# Side-chain edits in a minibinder against a DinB family protein

The target was a DinB family protein from Alphaproteobacteria.

Target sequence: MPNPAYCQAMARYNLWQNDNLITAANTLSEAERHKDRGAFFGSIQRTFSHLAWGDTIWFSRFADIQPPDLAIADSAQYLPEWEAYCLRRKDLDRQILAWAKEVPEAWFNGDLSWYSGAIERDVTKPKFLLVMQFFNHQTHHRGQIHAMLTAAGARPGDTDIPFMPESYAVL

Starting minibinder sequence: MTLEEFREAQEAILDEVMAEAAAKGFDFSGRRDGMLEFLAFEVEWEYMDSYRSNGGLSEEEILARLRRFTRKLIKANQ

Backbone model:
Amino acid sequence: MPNPAYCQAMARYNLWQNDNLITAANTLSEAERHKDRGAFFGSIQRTFSHLAWGDTIWFSRFADIQPPDLAIADSAQYLPEWEAYCLRRKDLDRQILAWAKEVPEAWFNGDLSWYSGAIERDVTKPKFLLVMQFFNHQTHHRGQIHAMLTAAGARPGDTDIPFMPESYAVL
Amino acid sequence: MTLEEFREAQEAILDEVMAEAAAKGFDFSGRRDGMLEFLAFEVEWEYMDSYRSNGGLSEEEILARLRRFTRKLIKANQ
């Protein structure tokens, strides 16, 4: 079952992995980051944007932060410029880690309710499942981005959690 | 409605909406598999949960919402 320790480990892993992907994406031109590669959102940039949008909306449901101003269908337009994405990604990862360090164990007991734009009604689900989905969603889209980066000639770093550098593991 | 029946309807709706977009000059054929993956990963569970819930949505209501969402999704990504 997810708990504060799980969230801390996954938040550190996300910060490490997002740094790896940004480093790899920085080796590409702007044109290459925006090239339509057949992914759902088309490009590397738009897939990054959707991921940051998803993290923002779900984190706003867990913590007292502002949700994004866009619906899920428009999520690829959340951060259309590379430097803005990088700044937002880093800030968001730090916020998620801070939340993971402060969230009480008792918070994981019970349900969360939210409005789903996709089905146009309120939904209620166990918090632990939503936390698992939050981190699964991130890993899923990072996998898509990793594949696109590799196909474009970039070289993303290592992905295996047991090999996370000490500098991230102690954050 | 079974998950298999829902997925068949989802594919049919996506193909219909993509054909509408193509008639307007927007070709999404190269992104079909990615769009199906997105729908399955991001939103399918919400539709099926809403269908299966006590007091939940009917099959007709679910498919109408899926069609509206799919149109919004295609339009937003033109």

All structures and changes in binding described here were predicted by computation, and none was measured.

## The rim near target Glu120 and Arg121

By the model's reckoning, the S53E variant was about as good a binder as the parent sequence, the best design up to that point. Ser53, in a binder loop, had made no lasting contact, whereas glutamate formed a salt bridge with target Arg121. Exposed charge pairs often gain little over their interactions with water, which may explain the result. The edit was not retained.

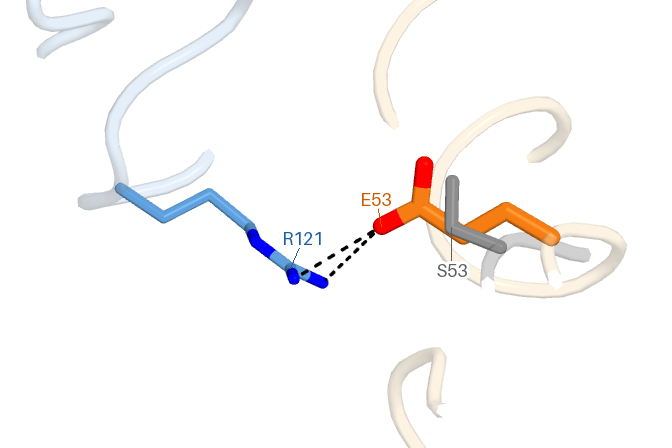
The S53E edit beside target Arg121, with the old side chain in gray, the new one in orange and target residues in blue. Here and below, any dashes link polar atoms that lie close in one sampled model; the text follows the consensus of the predictions, so the two can differ.

In the K72R variant, the predicted interaction with the target was essentially preserved. Lys72, on the binder's third helix, had only grazed target Ala73 and Glu120. Arginine rested against the former and formed a salt bridge with the latter, but this brought no clear benefit, and the parent sequence stood.

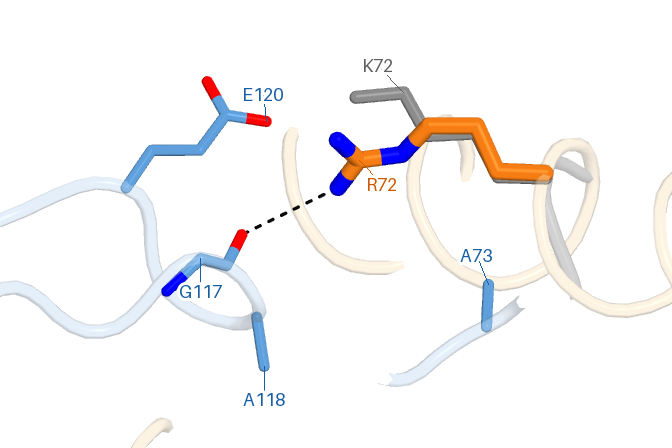
The K72R edit with target Ala73, Gly117, Ala118 and Glu120.

## The two contact helices and the loop at residue 31

With F41M, L73I and N77H together, engagement with the target likely faded. On the binder's second helix, Phe41 had lain against target His137 and His140, while methionine met His140 and His141. On the third, isoleucine lost the contact of Leu73 with target Phe40, and histidine kept Asn77's hydrogen bond to target Arg46 but not its bond to the backbone of target Ala73. Binder Trp45 also left target Trp114. The edits were discarded, and their individual effects could not be separated.

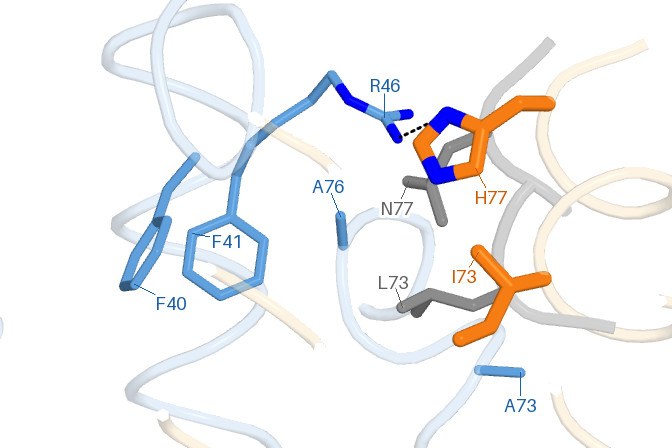
The N77H and L73I edits with target Phe40, Phe41, Arg46, Ala73 and Ala76.

Given G34P, Y47F and K72R, the model expected improved binding. On the binder's second helix, proline packed against target Phe40, which glycine had scarcely reached. Phe47 gave up the tyrosine's hydrogen bond to the backbone of target Ala118 and lay against both Ala118 and Ile119. Arg72 paired with target Glu120 and bonded to the Gly117 backbone. Binder Arg31 and Asn77 also gained packing against target Phe40 and Phe41, respectively. Since K72R alone had been neutral, the added nonpolar contact was a plausible source of the gain. All three edits entered the parent sequence.

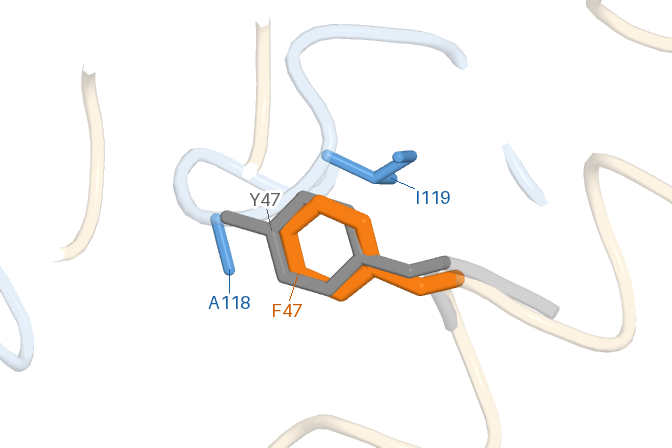
The Y47F edit with target Ala118 and Ile119.

When binding was modelled for the R31K variant, it proved less strong than for the parent sequence. Arg31, in a binder loop, had formed a salt bridge with target Asp36, bonded to the backbone of target Phe40 and packed against that residue. Lysine kept only the salt bridge, and binder contacts with target Ala118 and Ile119 thinned. Arginine's broad guanidinium group apparently offered more than charge in this setting, and it was kept.

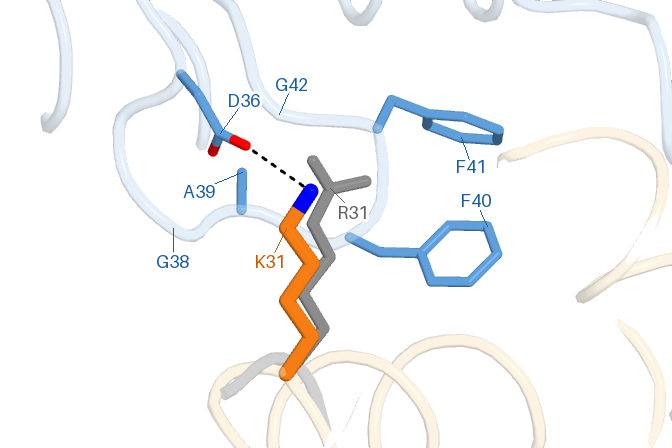
The R31K edit with target Asp36, Gly38, Ala39, Phe40, Phe41 and Gly42.

The model judged the N77R variant a weaker binder than the parent sequence. Near the binder's C-terminus, arginine preserved Asn77's packing on target Phe40 and Phe41 and its bond to the Ala73 backbone. However, it replaced the hydrogen bond to target Arg46 with a close approach of two positive charges, a likely source of repulsion. Binder Arg31 also shifted from target Phe40 to Ala39. Asparagine remained.

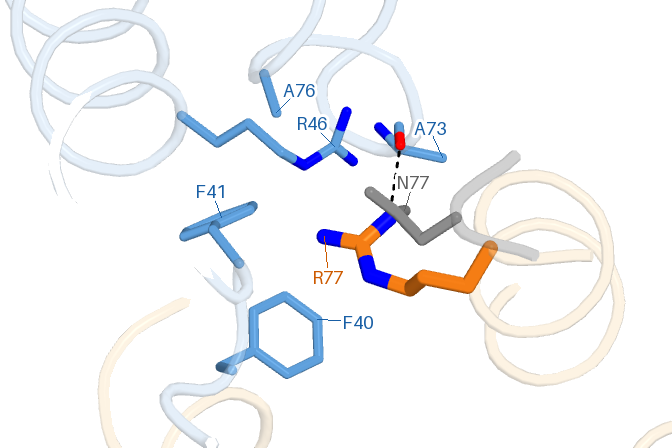
The N77R edit with target Phe40, Phe41, Arg46, Ala73 and Ala76.

## The histidine cluster and the surface around target Ala118

In the variant combining F41R, E42K and R68E, the predicted interaction was greatly weakened. No reliable bound arrangement emerged, so only the former contacts could be read. Binder Phe41 had covered target His137 and His140, Glu42 had hydrogen-bonded to target His50, His137 and His141, and Arg68 had paired with target Glu120. Placing positive charges at the histidines and an acid beside Glu120 plausibly spoiled this complementarity, although no single edit could be blamed. None was kept.

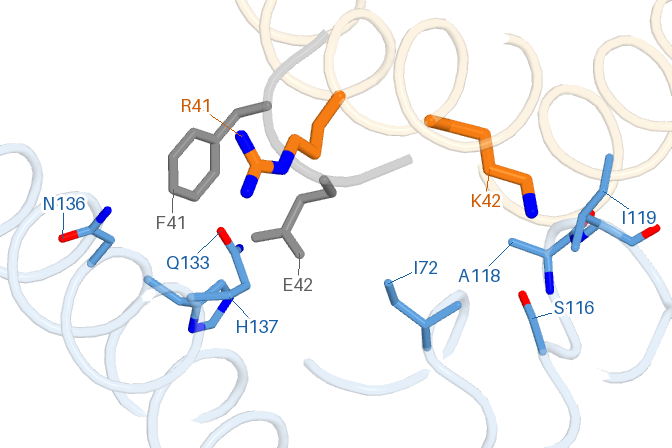
The F41R and E42K edits, laid onto the parent sequence's pose, with target Ile72, Ser116, Ala118, Ile119, Gln133, Asn136 and His137.

The F69S variant's engagement with the target likely fell sharply. From the binder's third helix, Phe69 had spanned target Ile72 and Ala118, whereas serine only brushed Ala118. Binder Phe47 lost its own contact with Ala118, suggesting that the two rings supported a shared hydrophobic patch that a small polar residue could not fill. Binder Trp45 gained a contact with target Trp58, but the edit was dropped.

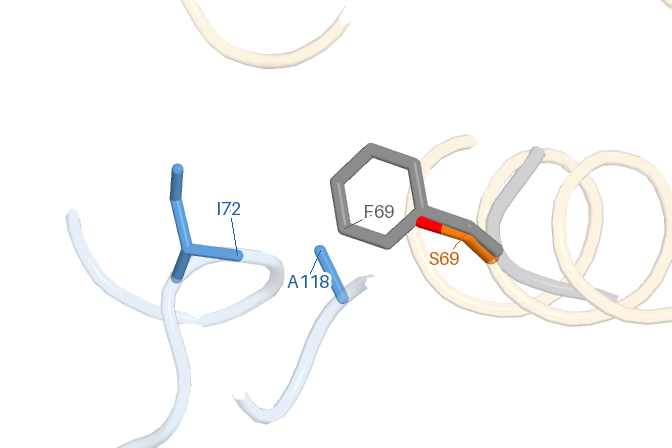
The F69S edit with target Ile72 and Ala118.

For F47W, the model expected greatly diminished binding. Tryptophan still touched target Ile119 but lost the phenylalanine's contact with Ala118. Binder Ser50 came away from Ile119, and Arg31 lost its salt bridge to target Asp36 and its packing on Phe40. The larger ring may have fitted poorly and displaced the binder, so Phe47 stayed.

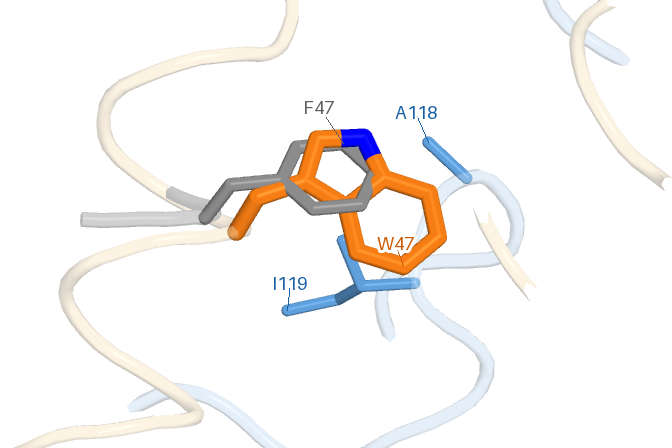
The F47W edit with target Ala118 and Ile119.

The variant carrying F26H, S50A and T70V was predicted to bind about as strongly as the parent sequence. Binder positions 26 and 70 had no persistent target contact before or after. On the second helix, alanine packed against target Ile119 as Ser50 had, suggesting that the hydroxyl was dispensable. Binder Arg31 lost its packing on target Phe40 without evident cost. The edits were not carried forward.

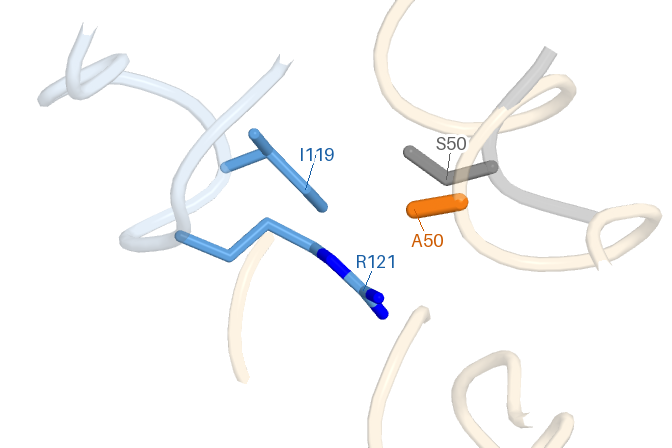
The S50A edit with target Ile119 and Arg121.

By the model's estimate, the F69Y variant was a far weaker binder than the parent sequence. Tyrosine reached the same target residues, Ile72 and Ala118, so the local contacts did not explain the loss. Farther away, binder Arg31 parted from target Asp36, and Asn77 from target Phe41 and the Ala73 backbone. The added hydroxyl may have been hard to accommodate in a snug nonpolar site. Phenylalanine was retained.

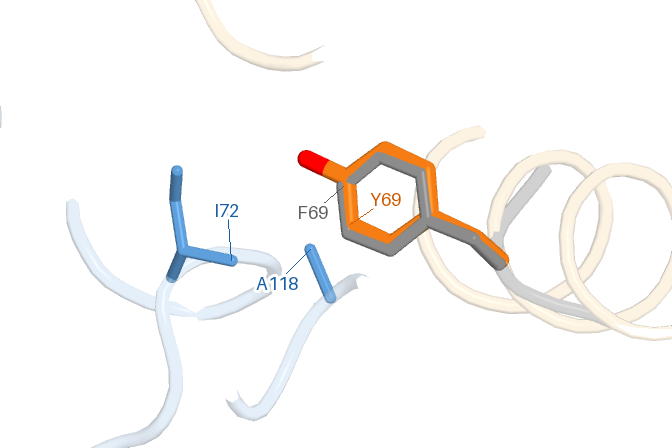
The F69Y edit with target Ile72 and Ala118.

## Around target Phe40

In the M35A variant, the modelled interaction with the target was strengthened. Methionine and alanine both packed against target Phe40 from the binder's second helix, so the contacts gave no clear reason. Alanine favors helices and has no flexible side chain to immobilize on binding, and either property may have helped. This variant became the parent sequence.

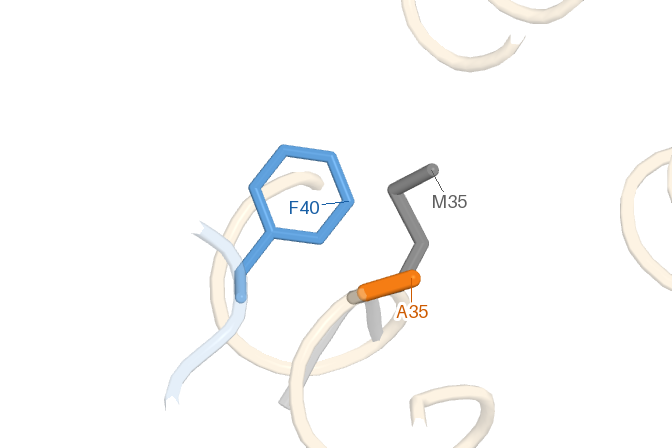
The M35A edit with target Phe40.

With R31A, engagement with the target likely dropped steeply. Alanine held no stable contact, forfeiting the arginine's salt bridge to target Asp36 and hydrogen bond to the Phe40 backbone. Binder Phe28 now touched target Phe40, but Phe47 lost its contact with target Ala118. As with lysine earlier, the changes spread across the interface, suggesting that this loop helped position the binder. Arg31 stayed.

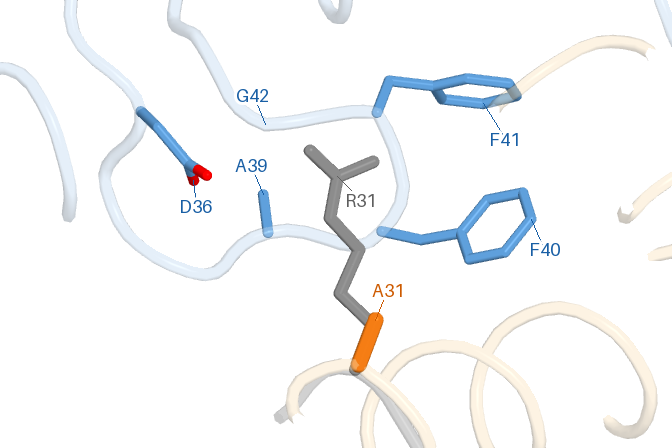
The R31A edit with target Asp36, Ala39, Phe40, Phe41 and Gly42.

Given the reversion P34G, the model expected diminished binding. The proline ring had rested on target Phe40, which glycine hardly touched, and glycine probably also made this part of the second helix more flexible. This isolated one of the three edits adopted together and supported a contribution from proline, at least alongside Ala35. Pro34 was kept.

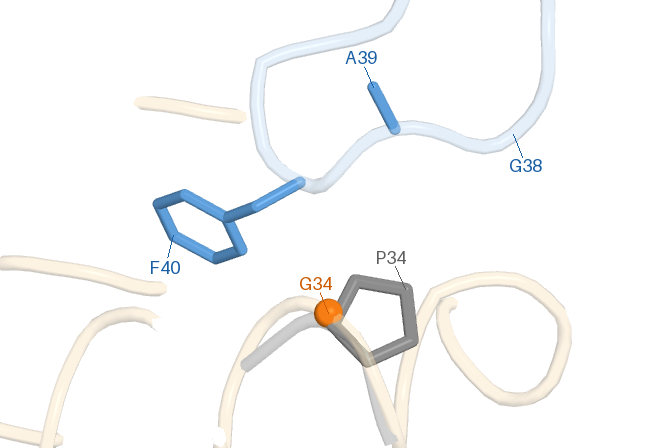
The P34G edit with target Gly38, Ala39 and Phe40.

The variant with R31N, L57E and L73N was computed to bind far less strongly than the parent sequence, and the model could not place it with confidence. Binder Arg31 had held target Asp36 and the Phe40 backbone, Leu57 had lain against target Ile119 and Arg121 from a loop, and Leu73 had packed on target Phe40 and Ala73. Shortening the arginine and making both leucines polar probably undermined both ends of the interface, in unknown proportions. The edits were discarded.

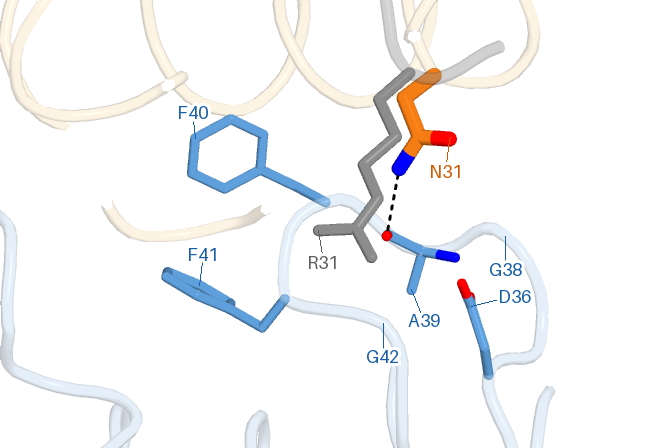
The R31N edit with target Asp36, Gly38, Ala39, Phe40, Phe41 and Gly42.

The model rated the variant with E8Q, R31K and S53E about as good a binder as the parent sequence. Position 8, on the binder's first helix, remained out of steady contact. Lys31 again kept the salt bridge to target Asp36 without the Phe40 backbone bond, and Glu53 again paired with target Arg121. R31K alone had been unfavorable, so the accompanying edits or the newer Ala35 background may have offset its cost. The parent sequence was unchanged.

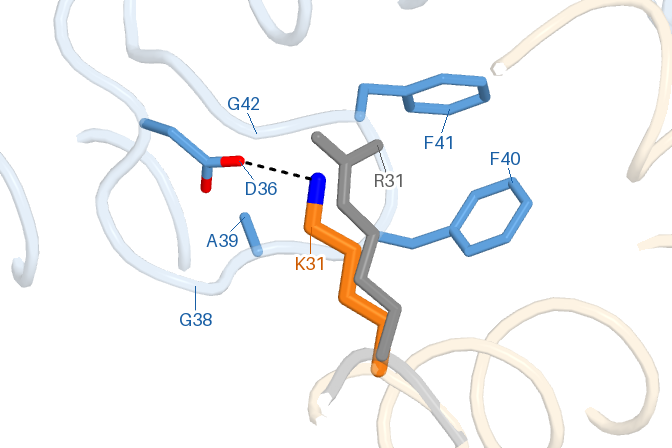
The R31K edit, in its three-edit variant, with target Asp36, Gly38, Ala39, Phe40, Phe41 and Gly42.

In the I74E variant, the predicted interaction was severely weakened, and no dependable complex was obtained. Ile74, on the binder's third helix, had made only glancing contact with target Phe40, seemingly too little to explain the loss. A charge here may have disturbed the binder's own packing or the nonpolar surroundings of Phe40. The edit was not adopted.

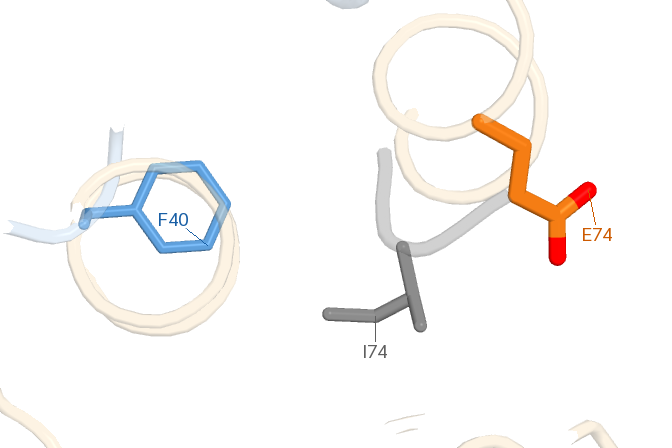
The I74E edit, laid onto the parent sequence's pose, with target Phe40.

## The resulting design and the target's preferences

The best design carried G34P, M35A, Y47F and K72R. It was predicted to bind far better than the starting sequence, with a confidently modelled interface.

Final sequence: MTLEEFREAQEAILDEVMAEAAAKGFDFSGRRDPALEFLAFEVEWEFMDSYRSNGGLSEEEILARLRRFTRRLIKANQ

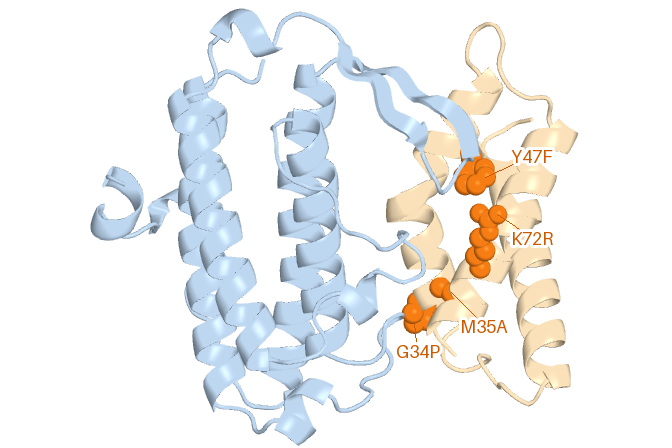
The whole final complex, with the target in pale blue, the binder in pale orange and side chains that differ from the start as orange spheres.

The predictions favored close nonpolar packing on two target patches. At target Phe40, they favored compact residues, proline at binder position 34 and alanine at 35, alongside Phe38, Leu73 and the neighboring Ile74. Around target Ile72, Ala118 and Ile119, they favored phenylalanine at binder positions 47 and 69. Tryptophan at 47 and serine or tyrosine at 69 were all costly.

Among polar residues, the predictions favored arginine at binder position 31, reaching both target Asp36 and the Phe40 backbone, with lysine an inconsistent substitute. They also favored neutral asparagine at 77, facing target Arg46. Binder Phe41 and Glu42 at the target histidines, and Arg68 at target Glu120, appeared worth preserving, although they were changed only in combination.

Extra salt bridges from binder positions 53 and 72 offered little predicted gain on their own. The changes to avoid were removing the long basic side chain at 31, returning to glycine at 34, altering the rings at 47 and 69 in the ways described, placing an acid at 74, and setting a positive charge beside target Arg46.